# Fitting an antibody to a DUF3263 protein

How does an antibody grip a surface that mixes acids, bases and nonpolar rings? This site, on a DUF3263 domain-containing protein from Actinoalloteichus, spreads all three across helices and loops, so a side chain that suits one patch may clash with the next.

Target sequence: MTTAWPPDDPEEQVAAVRFATSWWRYPGSLEQAARERYGVTGARFWQGINSLITERHVMAALPNECNRLLRLRDRRRVARTRRRGGYRDCG

Starting antibody Fv: VH: EVQLVESGGGLVQPGGSLRLSCAASGYTISNYYINWVRQAPGKGLEWVGDILPSLGHTNYNQNFKDRFTISRDKSKNTAYLQMNSLRAEDTAVYYCARIKRWPFGVNIIAYWGQGTLVTVSS VL: DIQMTQSPSSLSASVGDRVTITCRASESTIDNGIDRLNWFQQKPGKAPKLLIYSASNLHSGVPSRFSGSGSGTDFTLTISSLQPEDFATYYCHQYSLTKDAFGQGTKVEIK

Predicted structure:
């Protein structure tokens, strides 16, 4: 079933982050599993997850998962910033 | 249309308690953080804290954490600020405000009520 | 905690002047590639009004004479040609994982 991405419902937001950190439990790739559950893959999936892990209620519910994902996000950002600098919100 | 109306302000003696209400209309409060922001006469804006009504999750400015409590009643579409052990320096206009959402996790206080005045004086 | 320092604290200006207000954050405001720095206007007796979000984006209904610039720690609000209705106090604002914070404000007065 396809829903809005990222979800608007706070409980579904927590569930999405838990899903992202449990991907080893799904057959095939996380991207395939995310398409089946949320209707998105690749950069769009991770852009949504990266916006959720800094939500106050998500961090409170899943601190270890959020901190792990933040470390991964920040590692990628440091590598890109060295090469090209930051980016801007298009909206 | 989103509207927020604060009420419950008034004159209270030091050491007293007061509960402010933030009645929301034009939307259901469940999924949007509601914030309390205060402003002492002639001073700047000071964030007090927030609540996510669906989950009851709250965050507080450290300056208030032991004296002020934010709560809600979803059935009344209303958030509350309970203020205890009030002091003269708590005299301020108290605003409630709701976030507006933009893509990529941008959540910013954008819908403000008119404010309610709390005066703490003997 | 992030400290937000505005400069100047107040200024006097005439209608038609170009006005520049700065905001410095004690640490970077960037999260997920977005500056979490916003600008508000407040007139006496009124609630604050959002002008600029995410450093440089004009909020709906805000006149184009307002603009925001900067990134990271140093930000600027510019009013290109000051109008009578622009005499107000301006606040920068940041939000984080656990809290919101406002700068101390910059009062723009009639010269």
């Amino acid at each position: 079933m396809t829903t809005a991405w990222p979800p608007d419902d706070p409980e579904e937001q927590v569930a999405a982050v838990r899903f992202a950190t449990s991907w080893w439990r799904y057959p095939g790739s996380l991207e395939q599993a995310a398409r089946e559950r949320y209707g998105v893959t690749g950069a769009r999936f991770w852009q949504g997850i990266n916006s959720l892990i800094t939500e106050r209620h998500v961090m409170a519910a899943l601190p270890n998962e959020c901190n792990r994902l933040l470390r991964l996000r920040d590692r990628r950002r440091v590598a890109r910033t060295r090469r090209r600098g930051g980016y801007r919100d298009c909206g | 249309e989103v509207q927020l109306v604060e009420s419950g302000g008034g004159l209270v003696q030091p050491g007293g308690s007061l509960r402010l209400s933030c009645a929301a209309s034009g939307y259901t409060i469940s999924n949007y953080y509601i914030n309390w922001v205060r402003q002492a006469p002639g001073k700047g804006l000071e964030w007090v804290g927030d609540i996510l009504p669906s989950l009851g999750h709250t965050n507080y400015n450290q300056n208030f954490k032991d004296r002020f409590t934010i709560s809600r009643d979803k059935s009344k579409n209303t958030a509350y600020l309970q203020m205890n052990s009030l002091r003269a320096e708590d005299t301020a206009v108290y605003y409630c405000a709701r976030i507006k959402r933009w893509p990529f996790g941008v959540n910013i206080i954008a819908y403000w009520g008119q404010g309610t005045l709390v005066t703490v004086s003997s | 905690d992030i400290q937000m320092t505005q400069s100047p604290s107040s200024l006097s200006a005439s209608v038609g002047d170009r006005v520049t207000i700065t905001c410095r954050a004690s640490e970077s405001t960037i999260d997920n590639g977005i500056d979490r720095l916003n600008w508000f206007q407040q007139k006496p007796g009124k609630a604050p009004k959002l002008l600029i979000y995410s450093a440089s984006n004009l909020h709906s209904g805000v006149p184009s004479r307002f603009s925001g610039s900067g990134s990271g720690t140093d930000f600027t609000l510019t009013i290109s040609s000051l109008q009578p209705e622009d005499f107000a106090t301006y606040y920068c604002h940041q939000y984080s994982l656990t809290k919101d914070a406002f700068g101390q404000g910059t009062k723009v007065e009639i010269k």

All structures and outcomes here are computed, with no laboratory measurement behind them. Numbering runs sequentially along each chain, and antibody residues are marked VH or VL. Each variant is compared with the working design, the best one so far.

## VH L55G

Q: What happens when this CDR-H2 leucine loses its side chain?

A: The variant is predicted to bind more weakly. The leucine rests against target P10, E11 and H57, and glycine probably leaves that surface uncovered, though the variant has no reliable pose to inspect.

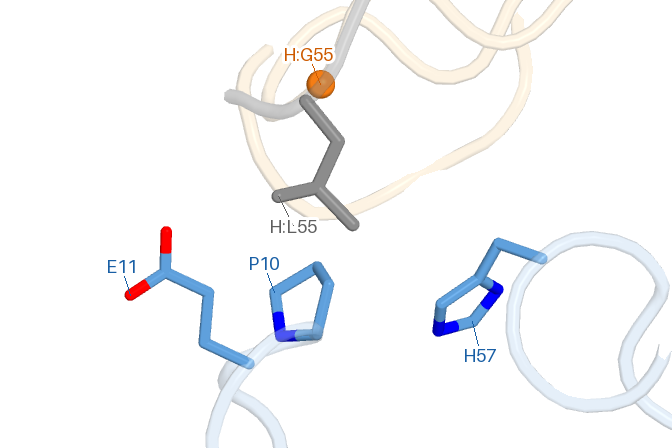
VH L55G near target P10, E11 and H57, with the old side chain gray, the new residue orange and target residues blue. Here and below, any dashes link polar atoms that lie close in one sampled model; a bond that most other predictions lack is treated as absent in the text.

## VH Y33K

Q: Can lysine replace this CDR-H1 tyrosine?

A: The substitution is predicted to diminish binding sharply. Tyrosine hydrogen-bonds to both the backbone and side chain of target H57. A flexible, charged lysine presumably cannot copy that geometry, and its placement is uncertain.

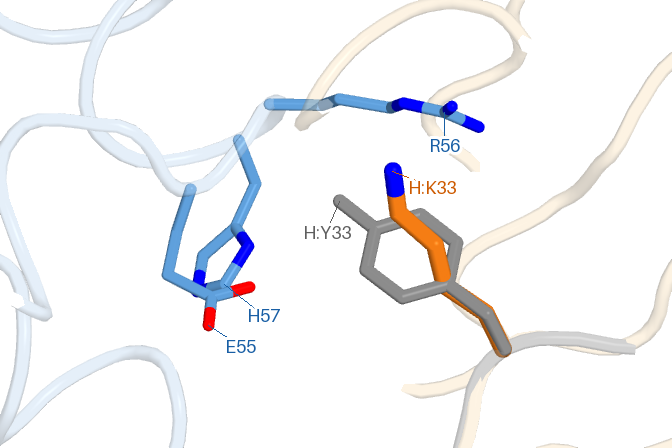
VH Y33K, laid onto the earlier design's pose, near target E55, R56 and H57.

## VH L52D

Q: How does an acid fare at this CDR-H2 position?

A: The variant is predicted to bind far more weakly, with no dependable pose. Leucine lies against the rings of target P10 and H57, where aspartate would likely lose nonpolar contact and bury a charge.

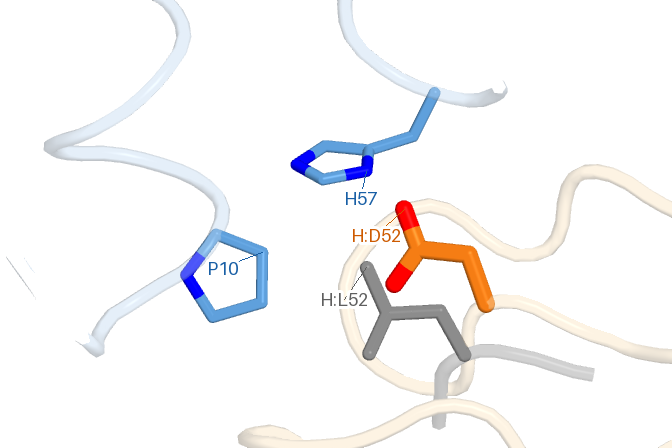
VH L52D beside target P10 and H57.

## VH F104W

Q: What does a larger aromatic ring do in CDR-H3?

A: It is predicted to boost binding. Both rings lean on target Q47, so the gain may come from tryptophan's broader face. VH W104 enters the working design.

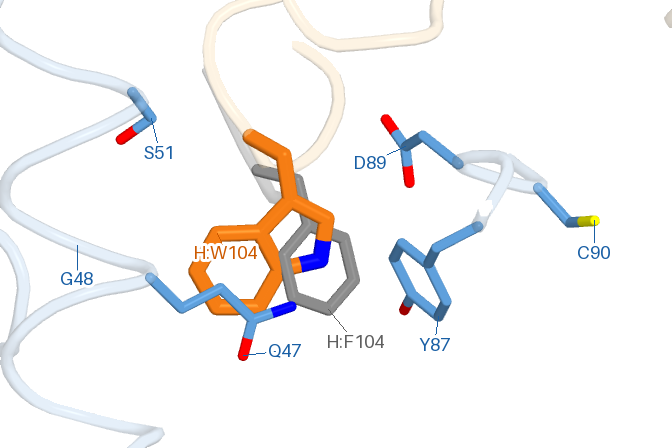
VH F104W among target Q47, G48, S51, Y87, D89 and C90.

## VL S96T

Q: Does an added methyl group matter here in CDR-L3?

A: Predicted binding is about the same. Either residue hydrogen-bonds to target R56 through its own backbone, which may explain the indifference. Serine stays.

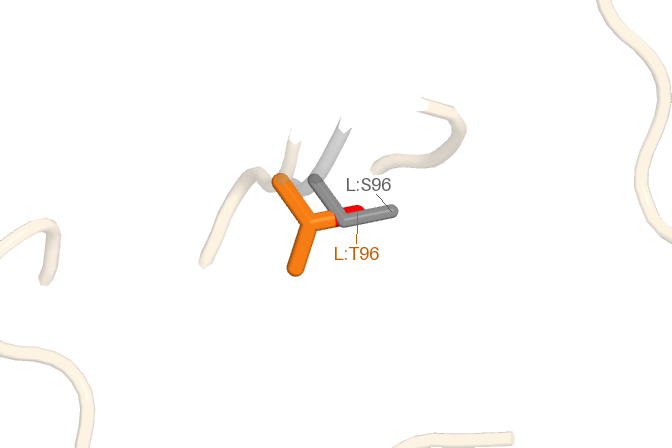
VL S96T, with no target residue close enough to be drawn.

## VH Y33F

Q: What if this tyrosine keeps its ring but loses its hydroxyl?

A: The variant is predicted to bind much more weakly and cannot be placed with confidence. Phenylalanine could still lie against target H57, but its side chain cannot make tyrosine's hydrogen bonds. That points to the hydroxyl as essential.

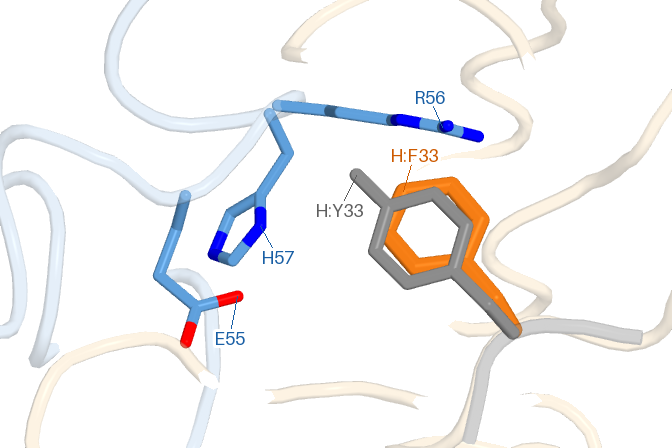
VH Y33F near target E55, R56 and H57.

## VL D31A

Q: What follows from trimming this CDR-L1 aspartate to alanine?

A: This is predicted to diminish binding. The salt bridge to target R73 disappears, as does a hydrogen bond from VH Y33 to target H57. VL N32 gains a bond to the backbone of target N50, apparently too little to compensate.

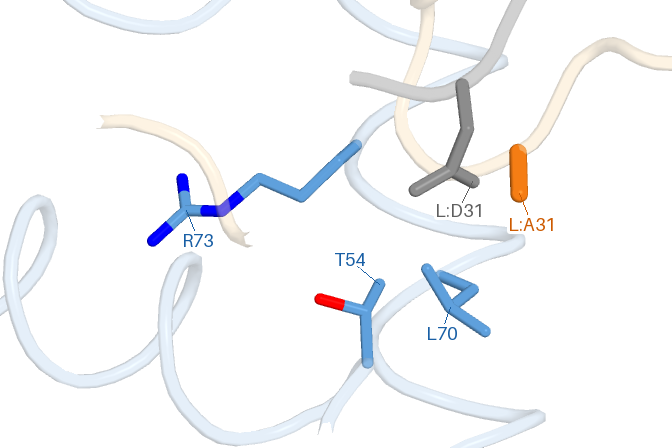
VL D31A near target T54, L70 and R73.

## VH G105I

Q: What happens when a CDR-H3 glycine becomes a branched hydrophobe?

A: The variant is predicted to bind more tightly. Glycine skims target S51 and E55, and isoleucine merely brushes target D8. However, VH W104 now meets target P6 and VL D31 settles against target T54, suggesting an indirect benefit. VH I105 is carried forward.

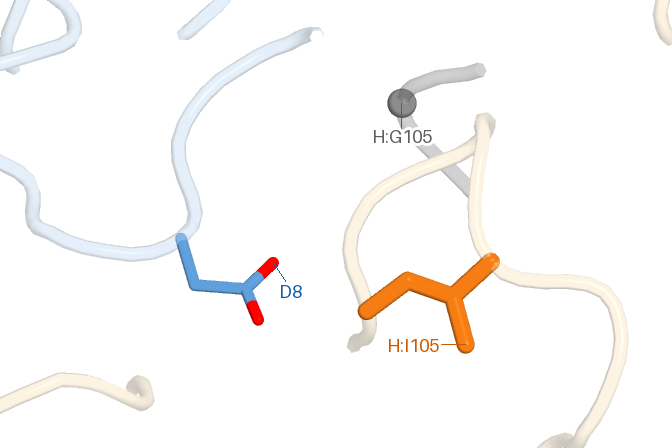
VH G105I near target D8, with the old binder laid onto the new pose.

## VH Y33E

Q: Can glutamate stand in for the tyrosine?

A: It is predicted to diminish binding severely, leaving no trustworthy pose. Glutamate can accept hydrogen bonds, but seemingly cannot reproduce tyrosine's hold on target H57. Together, the lysine, phenylalanine and glutamate variants suggest a need for a hydroxyl positioned by a rigid ring.

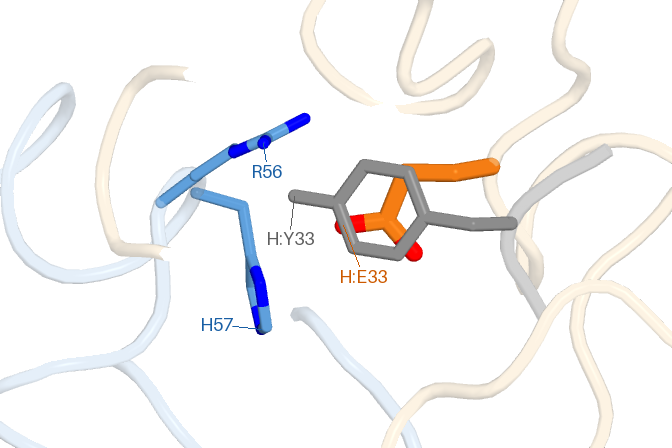
VH Y33E near target R56 and H57.

## VL D31Q

Q: How does a longer, neutral amide compare with this aspartate?

A: The variant is predicted to bind far more weakly, and its pose is uncertain. Aspartate now packs against and hydrogen-bonds to target T54 while pairing with target R73. Glutamine, like alanine, lacks the negative charge, a plausible cause of both losses.

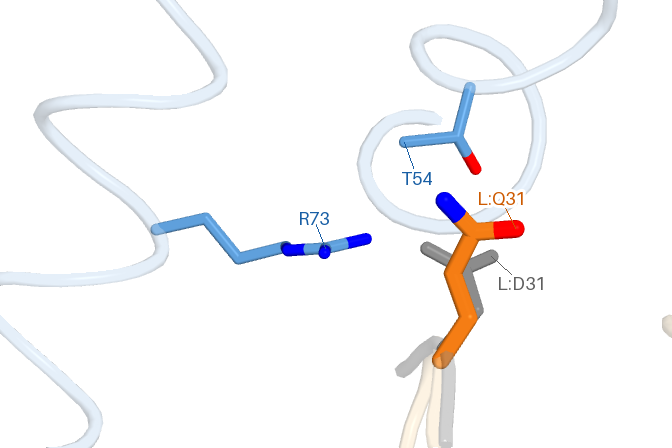
VL D31Q, laid onto the earlier design's pose, near target T54 and R73.

## VH K100E

Q: What does reversing this CDR-H3 charge do?

A: Predicted binding is essentially unchanged. Neighboring VH R101 gains contact with target R56, but neither lysine nor glutamate touches the target consistently, which may be why the charge matters little. Lysine remains.

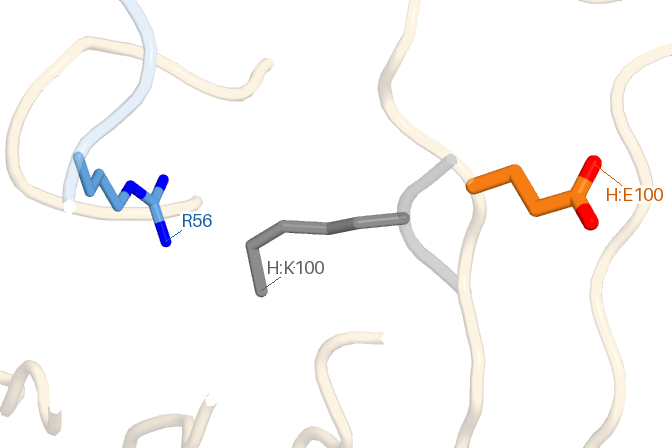
VH K100E near target R56.

## VL Y95R

Q: What if this CDR-L3 tyrosine becomes arginine?

A: The substitution is predicted to boost binding. Tyrosine only grazes target R56, whereas arginine presses against it despite their like charges. Arginines can stack, and nearby VH D50 and VL D100 may offset the repulsion. VH I105 also gains contact with target P6, L52 and E55, while VL R36 loses its hydrogen bond to target T54, so the benefit may not be purely local. The working design adopts VL R95.

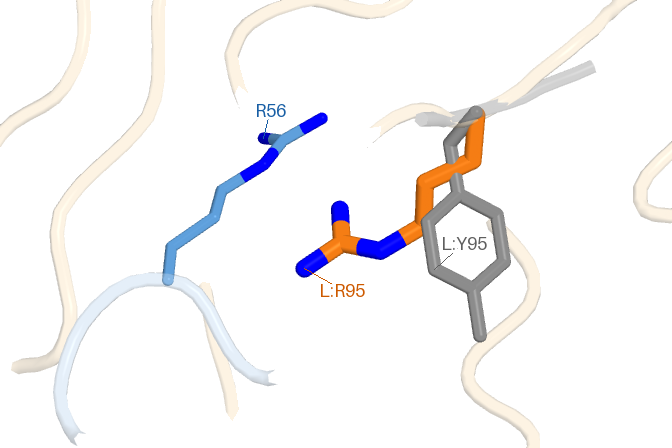
VL Y95R beside target R56.

## VH I105G

Q: What happens if this position returns to glycine now?

A: The variant is predicted to bind much more weakly. Isoleucine nestles among target P6, S51, L52 and E55, while glycine only skims S51 and E55. VH W104 also loses target W5 and P6, and VH N59 loses target R56, although VH H57 gains target A60. The isoleucine seems both to fill space and to support its neighbor.

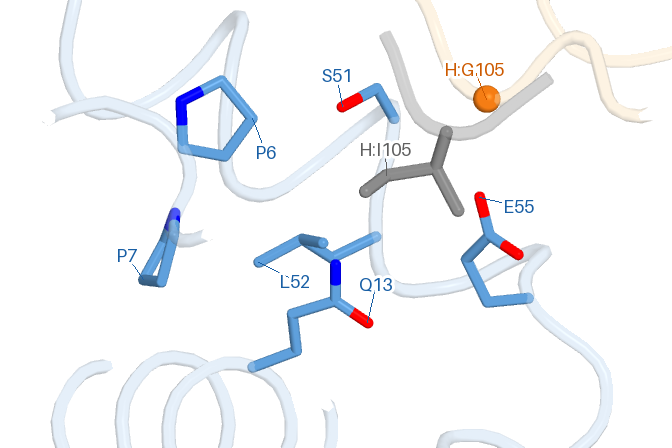
VH I105G among target P6, P7, Q13, S51, L52 and E55.

## VH N31K

Q: How does a positive charge fare at this CDR-H1 position?

A: The variant is predicted to bind more tightly. Lysine keeps asparagine's contact with target P10 and reaches target D8, packing against it and forming a salt bridge. That pairing likely explains the gain, and VH K31 joins the working design.

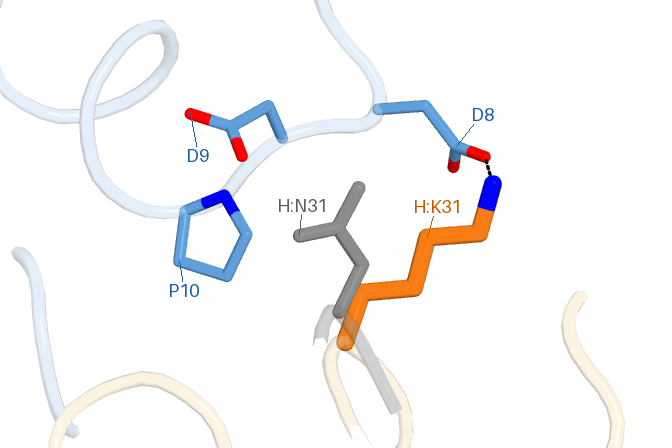
VH N31K near target D8, D9 and P10.

## VL R95Q

Q: What if this arginine gives way to neutral glutamine?

A: This is predicted to diminish binding greatly. Repulsion from target R56 is gone, but glutamine hardly touches that residue, and VH I105 loses target S51. Since tyrosine also only grazes target R56, arginine's close packing may outweigh its charge penalty.

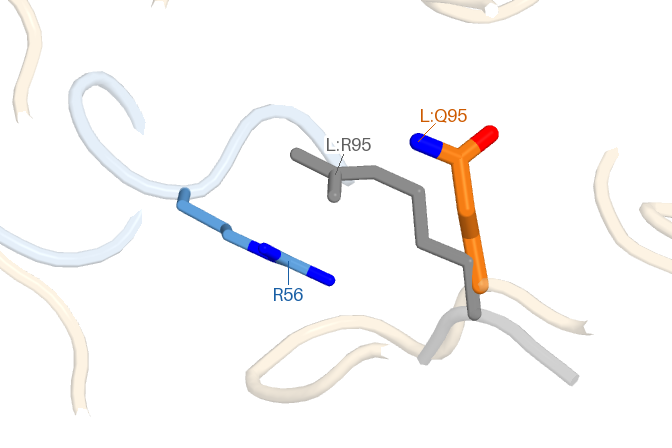
VL R95Q beside target R56.

## VL N32R

Q: What does a long, basic side chain do here in CDR-L1?

A: The variant is predicted to bind far more weakly. Asparagine sits against target N50 and R73, whereas arginine hydrogen-bonds to target T54 and the backbone of target S51. Meanwhile VL D31 loses its bond to target T54, VH I105 loses target S51, and VH N59 loses target R56. The new contacts appear to displace more useful ones.

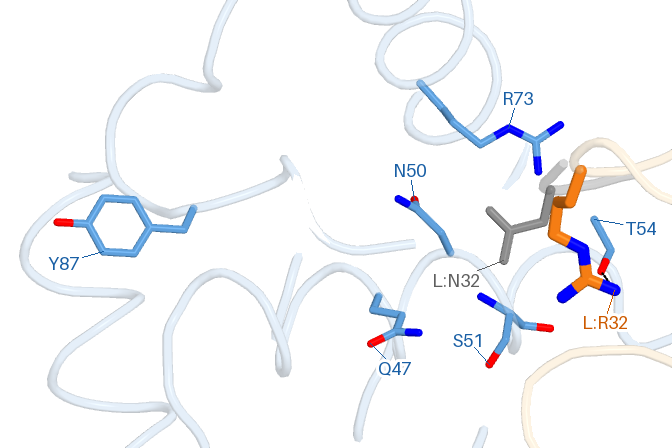
VL N32R among target Q47, N50, S51, T54, R73 and Y87.

## VH N59Y

Q: How does an aromatic ring compare with this CDR-H2 asparagine?

A: It is predicted to diminish binding. Both residues lie against target R56, but with tyrosine, VL N32 loses contact with target R73. The extra bulk may shift the antibody, though the local contacts offer no clear explanation.

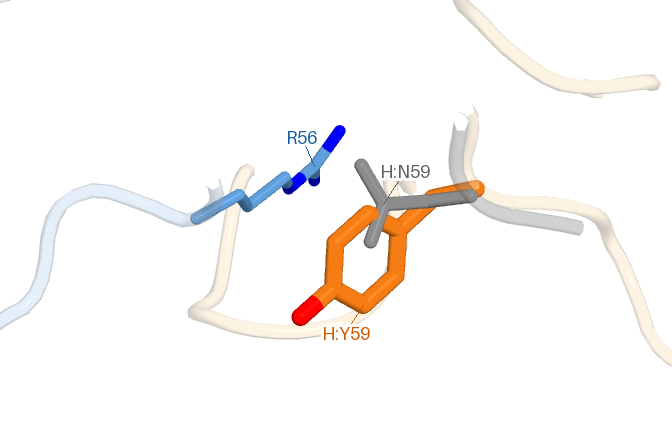
VH N59Y beside target R56.

## VL N32Q

Q: What if this amide grows by one carbon?

A: The variant is predicted to bind much more weakly. Glutamine touches target N50 and R73 just as asparagine does, so the contacts do not explain the loss. Alongside the arginine result, it suggests that this position tolerates extra length poorly.

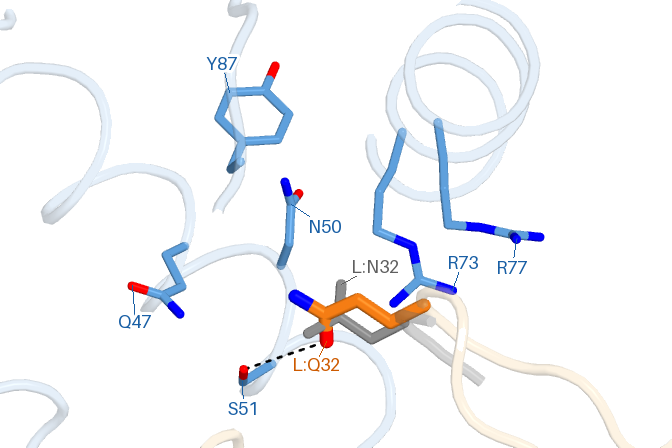
VL N32Q among target Q47, N50, S51, R73, R77 and Y87.

## The resulting design

The best design overall carries VH N31K, VH F104W, VH G105I and VL Y95R. It is predicted to bind far more tightly than the starting antibody, with a confidently modelled interface.

Final sequence: VH: EVQLVESGGGLVQPGGSLRLSCAASGYTISKYYINWVRQAPGKGLEWVGDILPSLGHTNYNQNFKDRFTISRDKSKNTAYLQMNSLRAEDTAVYYCARIKRWPWIVNIIAYWGQGTLVTVSS VL: DIQMTQSPSSLSASVGDRVTITCRASESTIDNGIDRLNWFQQKPGKAPKLLIYSASNLHSGVPSRFSGSGSGTDFTLTISSLQPEDFATYYCHQRSLTKDAFGQGTKVEIK

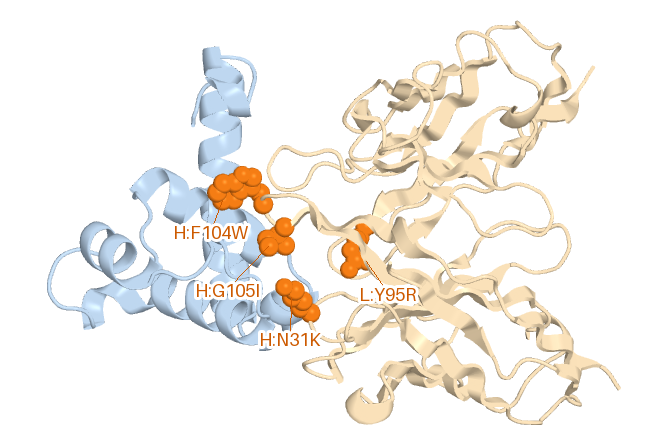
The whole final complex, with the target pale blue, the binder pale orange and side chains that differ from the start as orange spheres.

## What this target wants

Around target P10 and H57, the predictions favor leucines at VH 52 and 55, with VH Y33 supplying hydrogen bonds to the histidine. In CDR-H3 they favor nonpolar bulk: VH W104 spans target W5, P6, R44, Q47 and G48, while VH I105 sits among target P6, S51, L52 and E55.

They also favor charges with specific partners, namely VH K31 for target D8 and VL D31 for target R73. Target R56 is a hub, held by salt bridges from VH D50 and VL D100, by the CDR-L3 backbone, and by packing from VL R95. Those acids remain untested by substitution, and the arginine shows that a like charge can be accommodated.

The predictions argue against replacing VH Y33, putting an acid at VH 52, leaving glycine at VH 55 or 105, neutralizing VL D31, or swapping VL R95 for glutamine. They also favor compact asparagines at VL 32 and VH 59 over the larger side chains tried there.